Editing a minibinder against YhbY

The starting design is a helical minibinder of 91 residues, set against the ribosome assembly RNA-binding protein YhbY from a Clostridiales bacterium.

Target: MLTAQNRAVLKGIATNLKDLVFVGKEGVTDNVITQVNDNLFAHELIKIKVQRSVNDEIKQIANTLAEKCDAEVVSIIGSKILLYKYTSKPKFNHLI

Starting design: PPWIREIRRFLRRRPDFRAARYIRRVAERIAERRVPVSEESDREMMRLFRRAVRAAEAGDEEQAFIYFYRLMYLLSRYMSSEELLRLAEAQ

The two are predicted to dock like this:
Amino acid sequence: MLTAQNRAVLKGIATNLKDLVFVGKEGVTDNVITQVNDNLFAHELIKIKVQRSVNDEIKQIANTLAEKCDAEVVSIIGSKILLYKYTSKPKFNHLI
Amino acid sequence: PPWIREIRRFLRRRPDFRAARYIRRVAERIAERRVPVSEESDREMMRLFRRAVRAAEAGDEEQAFIYFYRLMYLLSRYMSSEELLRLAEAQ
Repeated sequence: MLTAQNRAVLKGIATNLKDLVFVGKEGVTDNVITQVNDNLFAHELIKIKVQRSVNDEIKQIANTLAEKCDAEVVSIIGSKILLYKYTSKPKFNHLI
Repeated sequence: PPWIREIRRFLRRRPDFRAARYIRRVAERIAERRVPVSEESDREMMRLFRRAVRAAEAGDEEQAFIYFYRLMYLLSRYMSSEELLRLAEAQ
């Protein structure tokens, strides 16, 4: 569980993160969910780019991804979602 | 914090490094308020900063991010989450 301090810090430094997953006009598909899960396992903290045409739904998209991937929404920054999940990957250098 | 001079020097070389700009802004705000920071905390902040820079210069952006996050975790002890968010949104 992320604290308010964790969320604030992560939002402040997230600008250096690359967009690892793209959500297009079809929204949260099974393929998107698979990509999000794989990237959360590999990195714990990921940035997701939402296509401009569906950006009005970005809050709903973020909540759906968090629920389906058992992750936490850190913040939404413009057209991007910052998502966090503690990884079970062996020998991972954890953020928290 | 004593290492603010080091982060300013780093940003002259890498003005594009946005995470470091945020960190500098937070550290400067703490200094402006004259918040006392122990010598032990300053030494650890300097160590984390230098490790982050070393990783960044080696092209290991993920490792640099981890060290920058840990540096920010220590700095965050001196500022409320609300103010940390305000500074992040002002970028």

The binder's second, fourth and fifth helices lie against the target's N-terminal helix, and the fourth also reaches His43 and the C-terminal loop around Asn93. All structures here are modelled, so every binding effect is a prediction, not a measurement.

Problem: Can you tell me whether p.Phe65Trp improves or worsens predicted binding?

Solution: It worsens it. In the fourth helix, Phe65 packs against target Ile13, Leu17, Leu45 and Leu95. Tryptophan keeps these partners and hydrogen-bonds to Ile13's backbone, but binder Ile66 and Tyr69 lose contacts. The larger ring may crowd its neighbours.

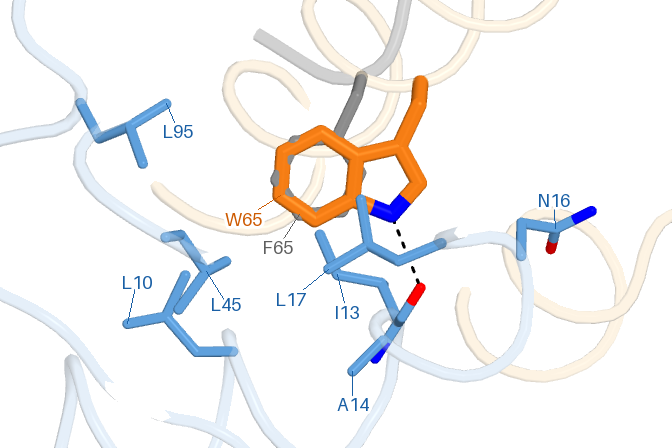
The p.Phe65Trp site near target Ile13, Leu17, Leu45 and Leu95, with the old side chain gray, the new orange and target residues blue. Each close-up shows one of several predicted models, with close polar atoms joined by dashes; the description keeps to bonds found in a majority of the models.

Problem: Does p.Phe17Arg/p.Arg18Asn/p.Glu62Asp make a better or a worse binder in the model?

Solution: A far worse one, with no reliable placement on the target. Binder Phe17 and Arg18 ordinarily hold target Asn16 and Thr15, while Glu62 hydrogen-bonds to target His43. We cannot single out a culprit.

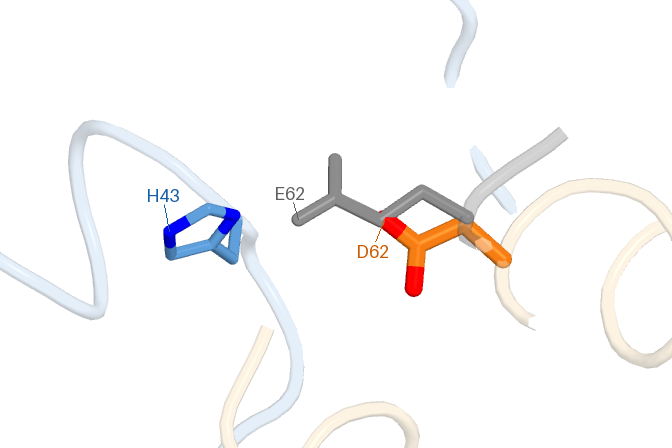
The p.Glu62Asp edit beside target His43, overlaid on the earlier pose.

Problem: With p.Tyr69Thr, is the binder predicted to become less sticky?

Solution: No, stickier, and we keep the edit. In the fourth helix, tyrosine hydrogen-bonds to target Asn6 and packs against Val9, Leu10, Ile13, Leu95 and Ile96. Threonine retains only Ile13 and Leu95, yet binder Phe65, Ile66 and Tyr73 gain contacts. Perhaps the smaller side chain lets the helix settle.

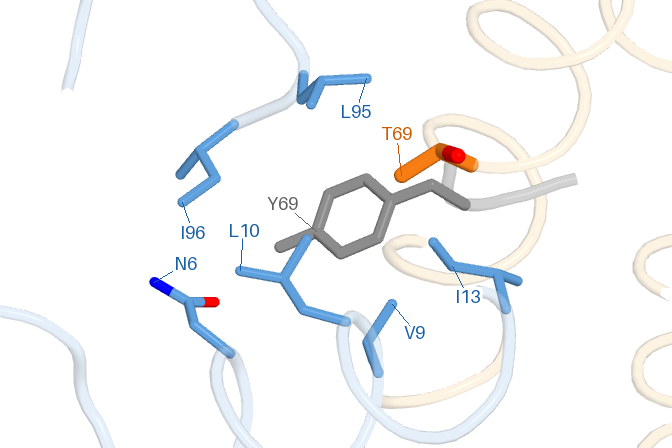
The p.Tyr69Thr site among target Asn6, Val9, Ile13 and Leu95.

Problem: Does p.Arg18Lys/p.Glu62Asp/p.Phe65Val improve or worsen modelled binding?

Solution: It worsens it greatly. Lys18 preserves arginine's contacts, but the shorter Asp62 loses target His43, and Val65 leaves the hydrophobic patch, touching only target Asn16. Either loss could matter.

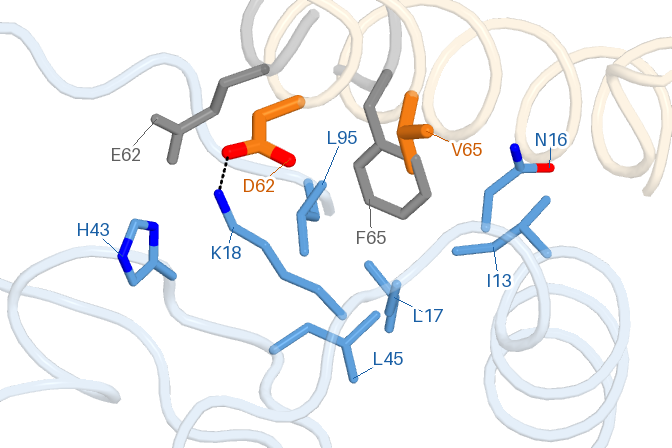
The p.Phe65Val and p.Glu62Asp edits near target Ile13, Asn16, His43 and Leu95.

Problem: Would you expect p.Tyr67Arg/p.Leu85Ile/p.Ala88Tyr to give a better or a worse binder?

Solution: The prediction is worse. In the fifth helix, Tyr88 packs more fully against target Lys11 and Gly12, but Ile85 only grazes target Ala8, where leucine held Ala8 and Lys11. Arg67 loses a faint contact with target Asn93, and binder Arg70 loses its bond there. The losses apparently outweigh the gains.

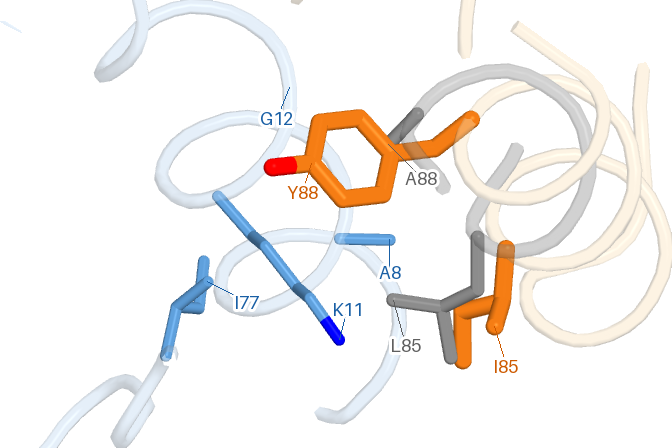
The p.Ala88Tyr and p.Leu85Ile edits beside target Ala8, Lys11 and Gly12.

Problem: Does p.Phe17Ile make the modelled binder less sticky?

Solution: Yes, less sticky. This loop phenylalanine rests on target Asn16, which isoleucine scarcely reaches, and binder Phe65, Ile66 and Arg70 also lose contacts. A flat ring probably covers the amide better than a branched chain does.

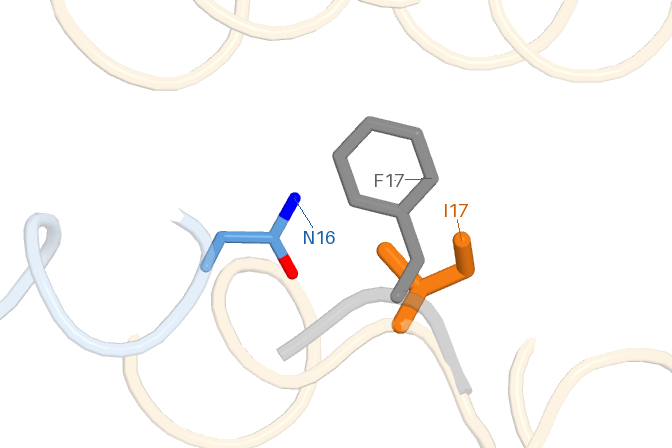
The p.Phe17Ile site beside target Asn16.

Problem: Can you say whether p.Tyr73Trp/p.Met79Tyr/p.Leu84Ser improves or worsens predicted binding?

Solution: It worsens it sharply, leaving the docking uncertain. Beforehand, Tyr73 packs against target Asn6, Val9 and Ile96, Met79's backbone bonds to target Gln5, and Leu84 covers target Ala8. Added bulk or lost hydrophobic packing could be responsible.

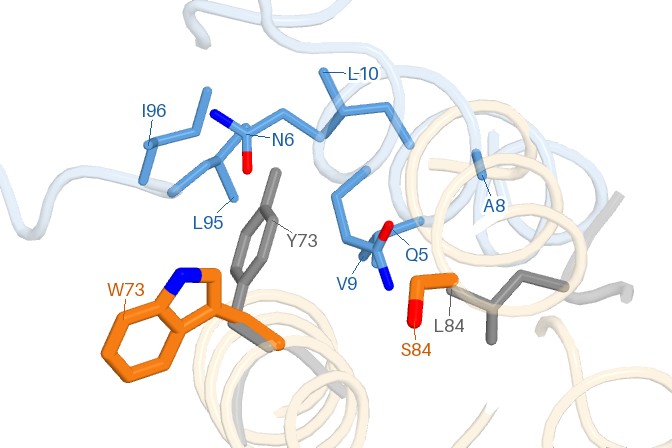
The p.Tyr73Trp and p.Leu84Ser edits overlaid on the earlier pose, near target Asn6, Ala8, Val9 and Ile96.

Problem: Could I trouble you to judge whether p.Arg70Lys yields a better or a worse binder?

Solution: A far better one, by prediction, and it joins the best design so far. From the fourth helix, both side chains donate hydrogen bonds to target Asn93 and the His94 backbone. Binder Gln63 now bonds to Asn93 too. Slimmer lysine may leave it room, though the contacts hardly explain so large a gain.

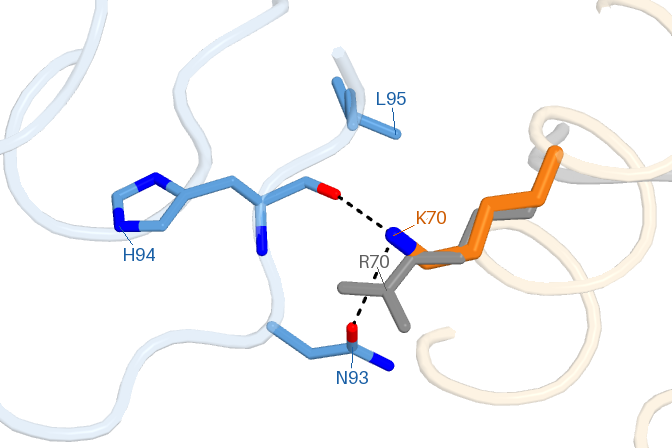
The p.Arg70Lys site beside target Asn93, His94 and Leu95.

Problem: With p.Asp16Glu, do we expect a less sticky binder?

Solution: Yes, the model makes it less sticky. The binder's loop aspartate has no lasting target contact, and glutamate merely brushes target Asn16. The contacts leave this result unexplained.

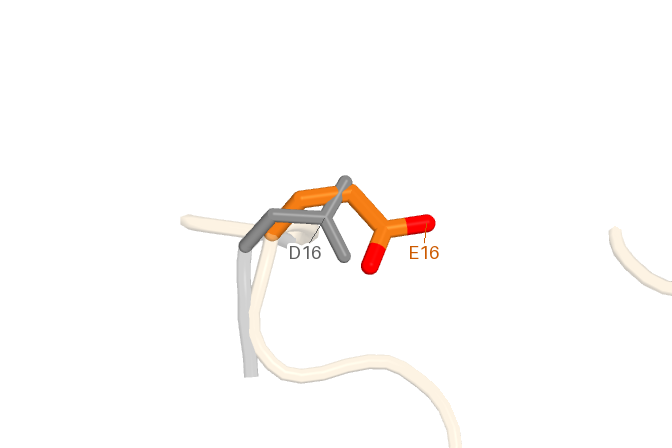
The p.Asp16Glu site, with no target residue near enough to draw.

Problem: Does p.Glu62Ser improve or worsen computed binding?

Solution: It worsens it. The fourth helix loses its hydrogen bond to target His43, and binder Glu89 loses its salt bridge to target Lys11. Serine, like aspartate earlier, seems too short to reach the histidine.

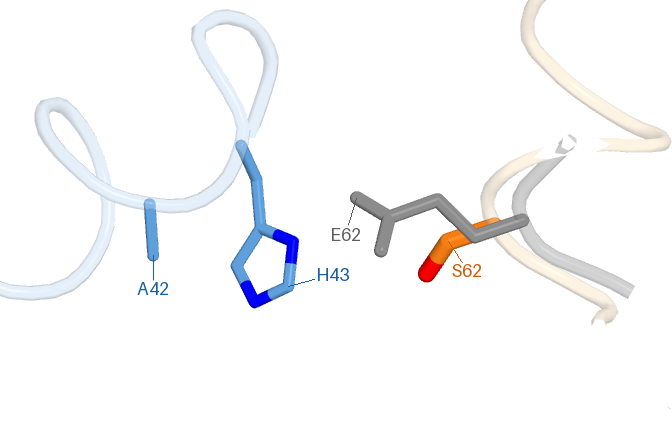
The p.Glu62Ser site near target Ala42 and His43.

Problem: Is p.Leu84Ile predicted to make a better or a worse binder?

Solution: A worse one. In the fifth helix, isoleucine keeps leucine's contact with target Ala8 and adds Val9, while binder Ala88 gains target Gly12. These gains cannot explain the decline; perhaps branching near the backbone suits the helix less well.

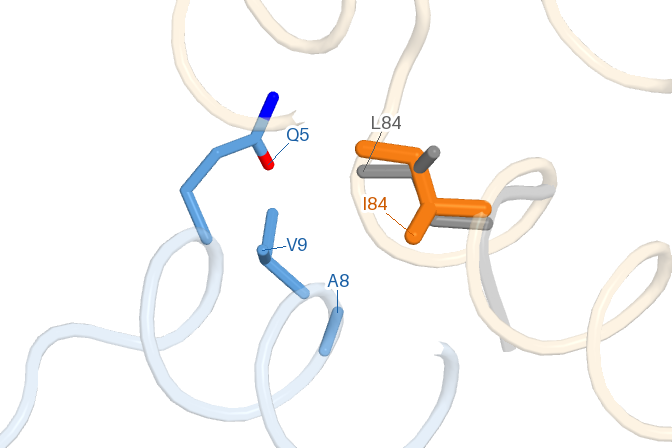
The p.Leu84Ile site near target Gln5, Ala8 and Val9.

Problem: Please tell me, does p.Met72Gln/p.Glu89Lys make the modelled binder less sticky?

Solution: Yes, far less, and no dependable pose emerges. Met72 packs against target Val9, and Glu89 forms a salt bridge with target Lys11. The mutant puts a polar amide by the valine and a like charge by the lysine, and either might be costly.

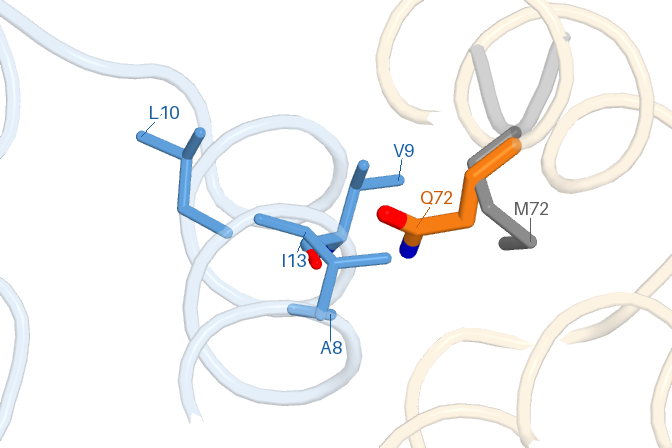
The p.Met72Gln edit overlaid on the earlier pose, near target Val9 and Ile13.

Problem: Does p.Phe17Gln improve or worsen predicted binding?

Solution: It worsens it. Glutamine makes only glancing contact with target Asn16, and binder Ala19 stops packing there, although binder Tyr22 regains target Ile13. As with isoleucine, the ring's broad face seems to be missed.

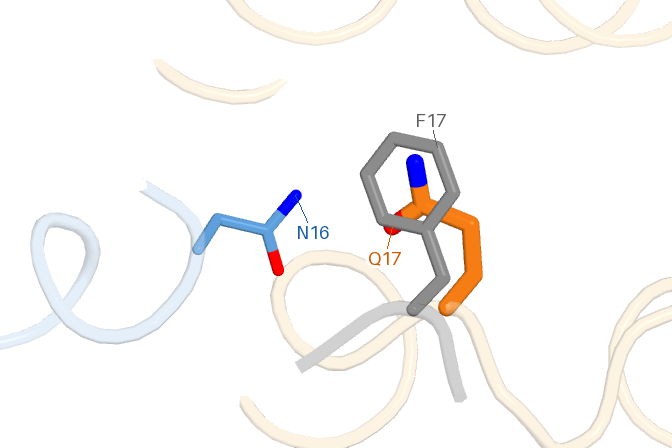
The p.Phe17Gln site beside target Asn16.

Problem: Would you call p.Arg24Leu/p.Met72Ala/p.Leu85Asn a better or a worse binder?

Solution: A better one in the model, so all three edits stay. Position 24 has no stable target contact either way. Ala72 only skims target Val9 and Ile13, and Asn85 keeps target Ala8 but releases Lys11. Binder Ala88 and Glu89 now pack against that lysine, and Tyr73 reaches target Leu10. Trimming may permit a closer fit, but no edit is tested alone.

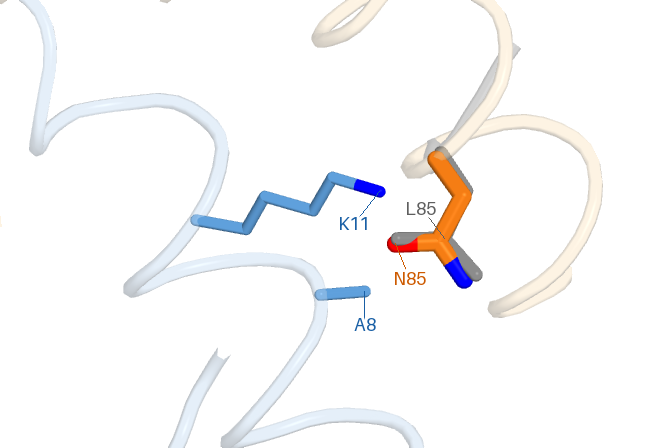
The p.Leu85Asn site beside target Ala8 and Lys11.

Problem: With p.Asp16Pro, is the binder predicted to become less sticky?

Solution: Yes, less sticky. Proline gains just a faint contact with target Asn16, which explains little. Since glutamate also loses, aspartate may help shape the binder's own loop.

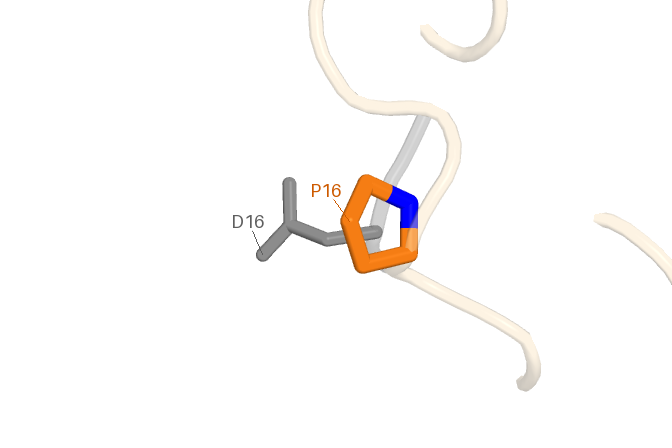
The p.Asp16Pro site, with no target residue close enough to show.

Problem: Does p.Ile7Leu/p.Tyr73Val improve or worsen modelled binding?

Solution: It improves it, and both edits stay. Position 7, in the first helix, remains off the interface. Val73 trades tyrosine's packing on target Asn6, Val9, Leu10 and Ile96 for light contact, while binder Tyr67 and Gln91 gain hydrogen bonds to target Asn93 and Thr15. Less bulk may again help, though the two edits remain unseparated.

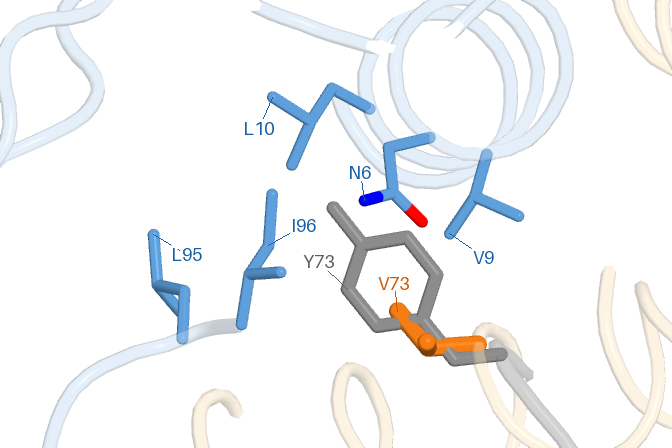
The p.Tyr73Val site near target Asn6, Val9, Leu10 and Ile96.

The best design overall carries p.Ile7Leu/p.Arg24Leu/p.Tyr69Thr/p.Arg70Lys/p.Met72Ala/p.Tyr73Val/p.Leu85Asn. It is confidently placed and predicted to bind far better than the start.

Final design: PPWIRELRRFLRRRPDFRAARYILRVAERIAERRVPVSEESDREMMRLFRRAVRAAEAGDEEQAFIYFTKLAVLLSRYMSSEELNRLAEAQ

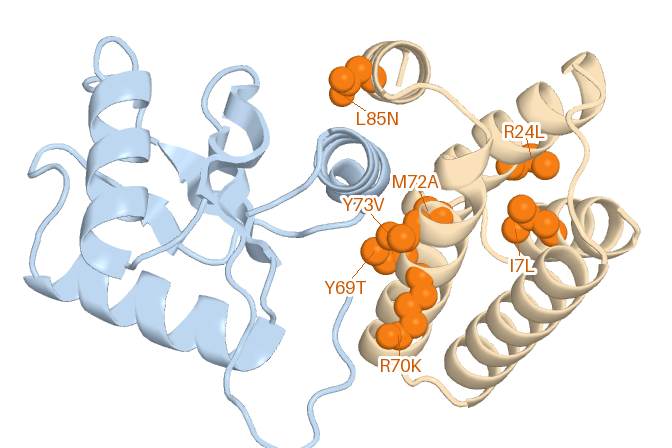
The final complex, with the target pale blue, the binder pale orange and the changed side chains as orange spheres.

What, then, does this target want? The predictions favor phenylalanine at binder position 65 for the patch around target Ile13 and Leu95, and at 17 against target Asn16. They favor small threonine at 69, lysine at 70 for target Asn93 and His94, glutamate at 62 to reach target His43, leucine at 84 over target Ala8, and aspartate at 16. Small residues at 72 and 73, asparagine at 85 and the Glu89 salt bridge to target Lys11 have support only from combined edits. Binder Arg18, Ala19, Ser76, Met79 and Ser81 anchor target Asn16 and Gln5 through backbone hydrogen bonds.

The predictions argue against enlarging position 65, removing the ring at 17, shortening 62 or assuming that a side chain with more contacts is the better choice.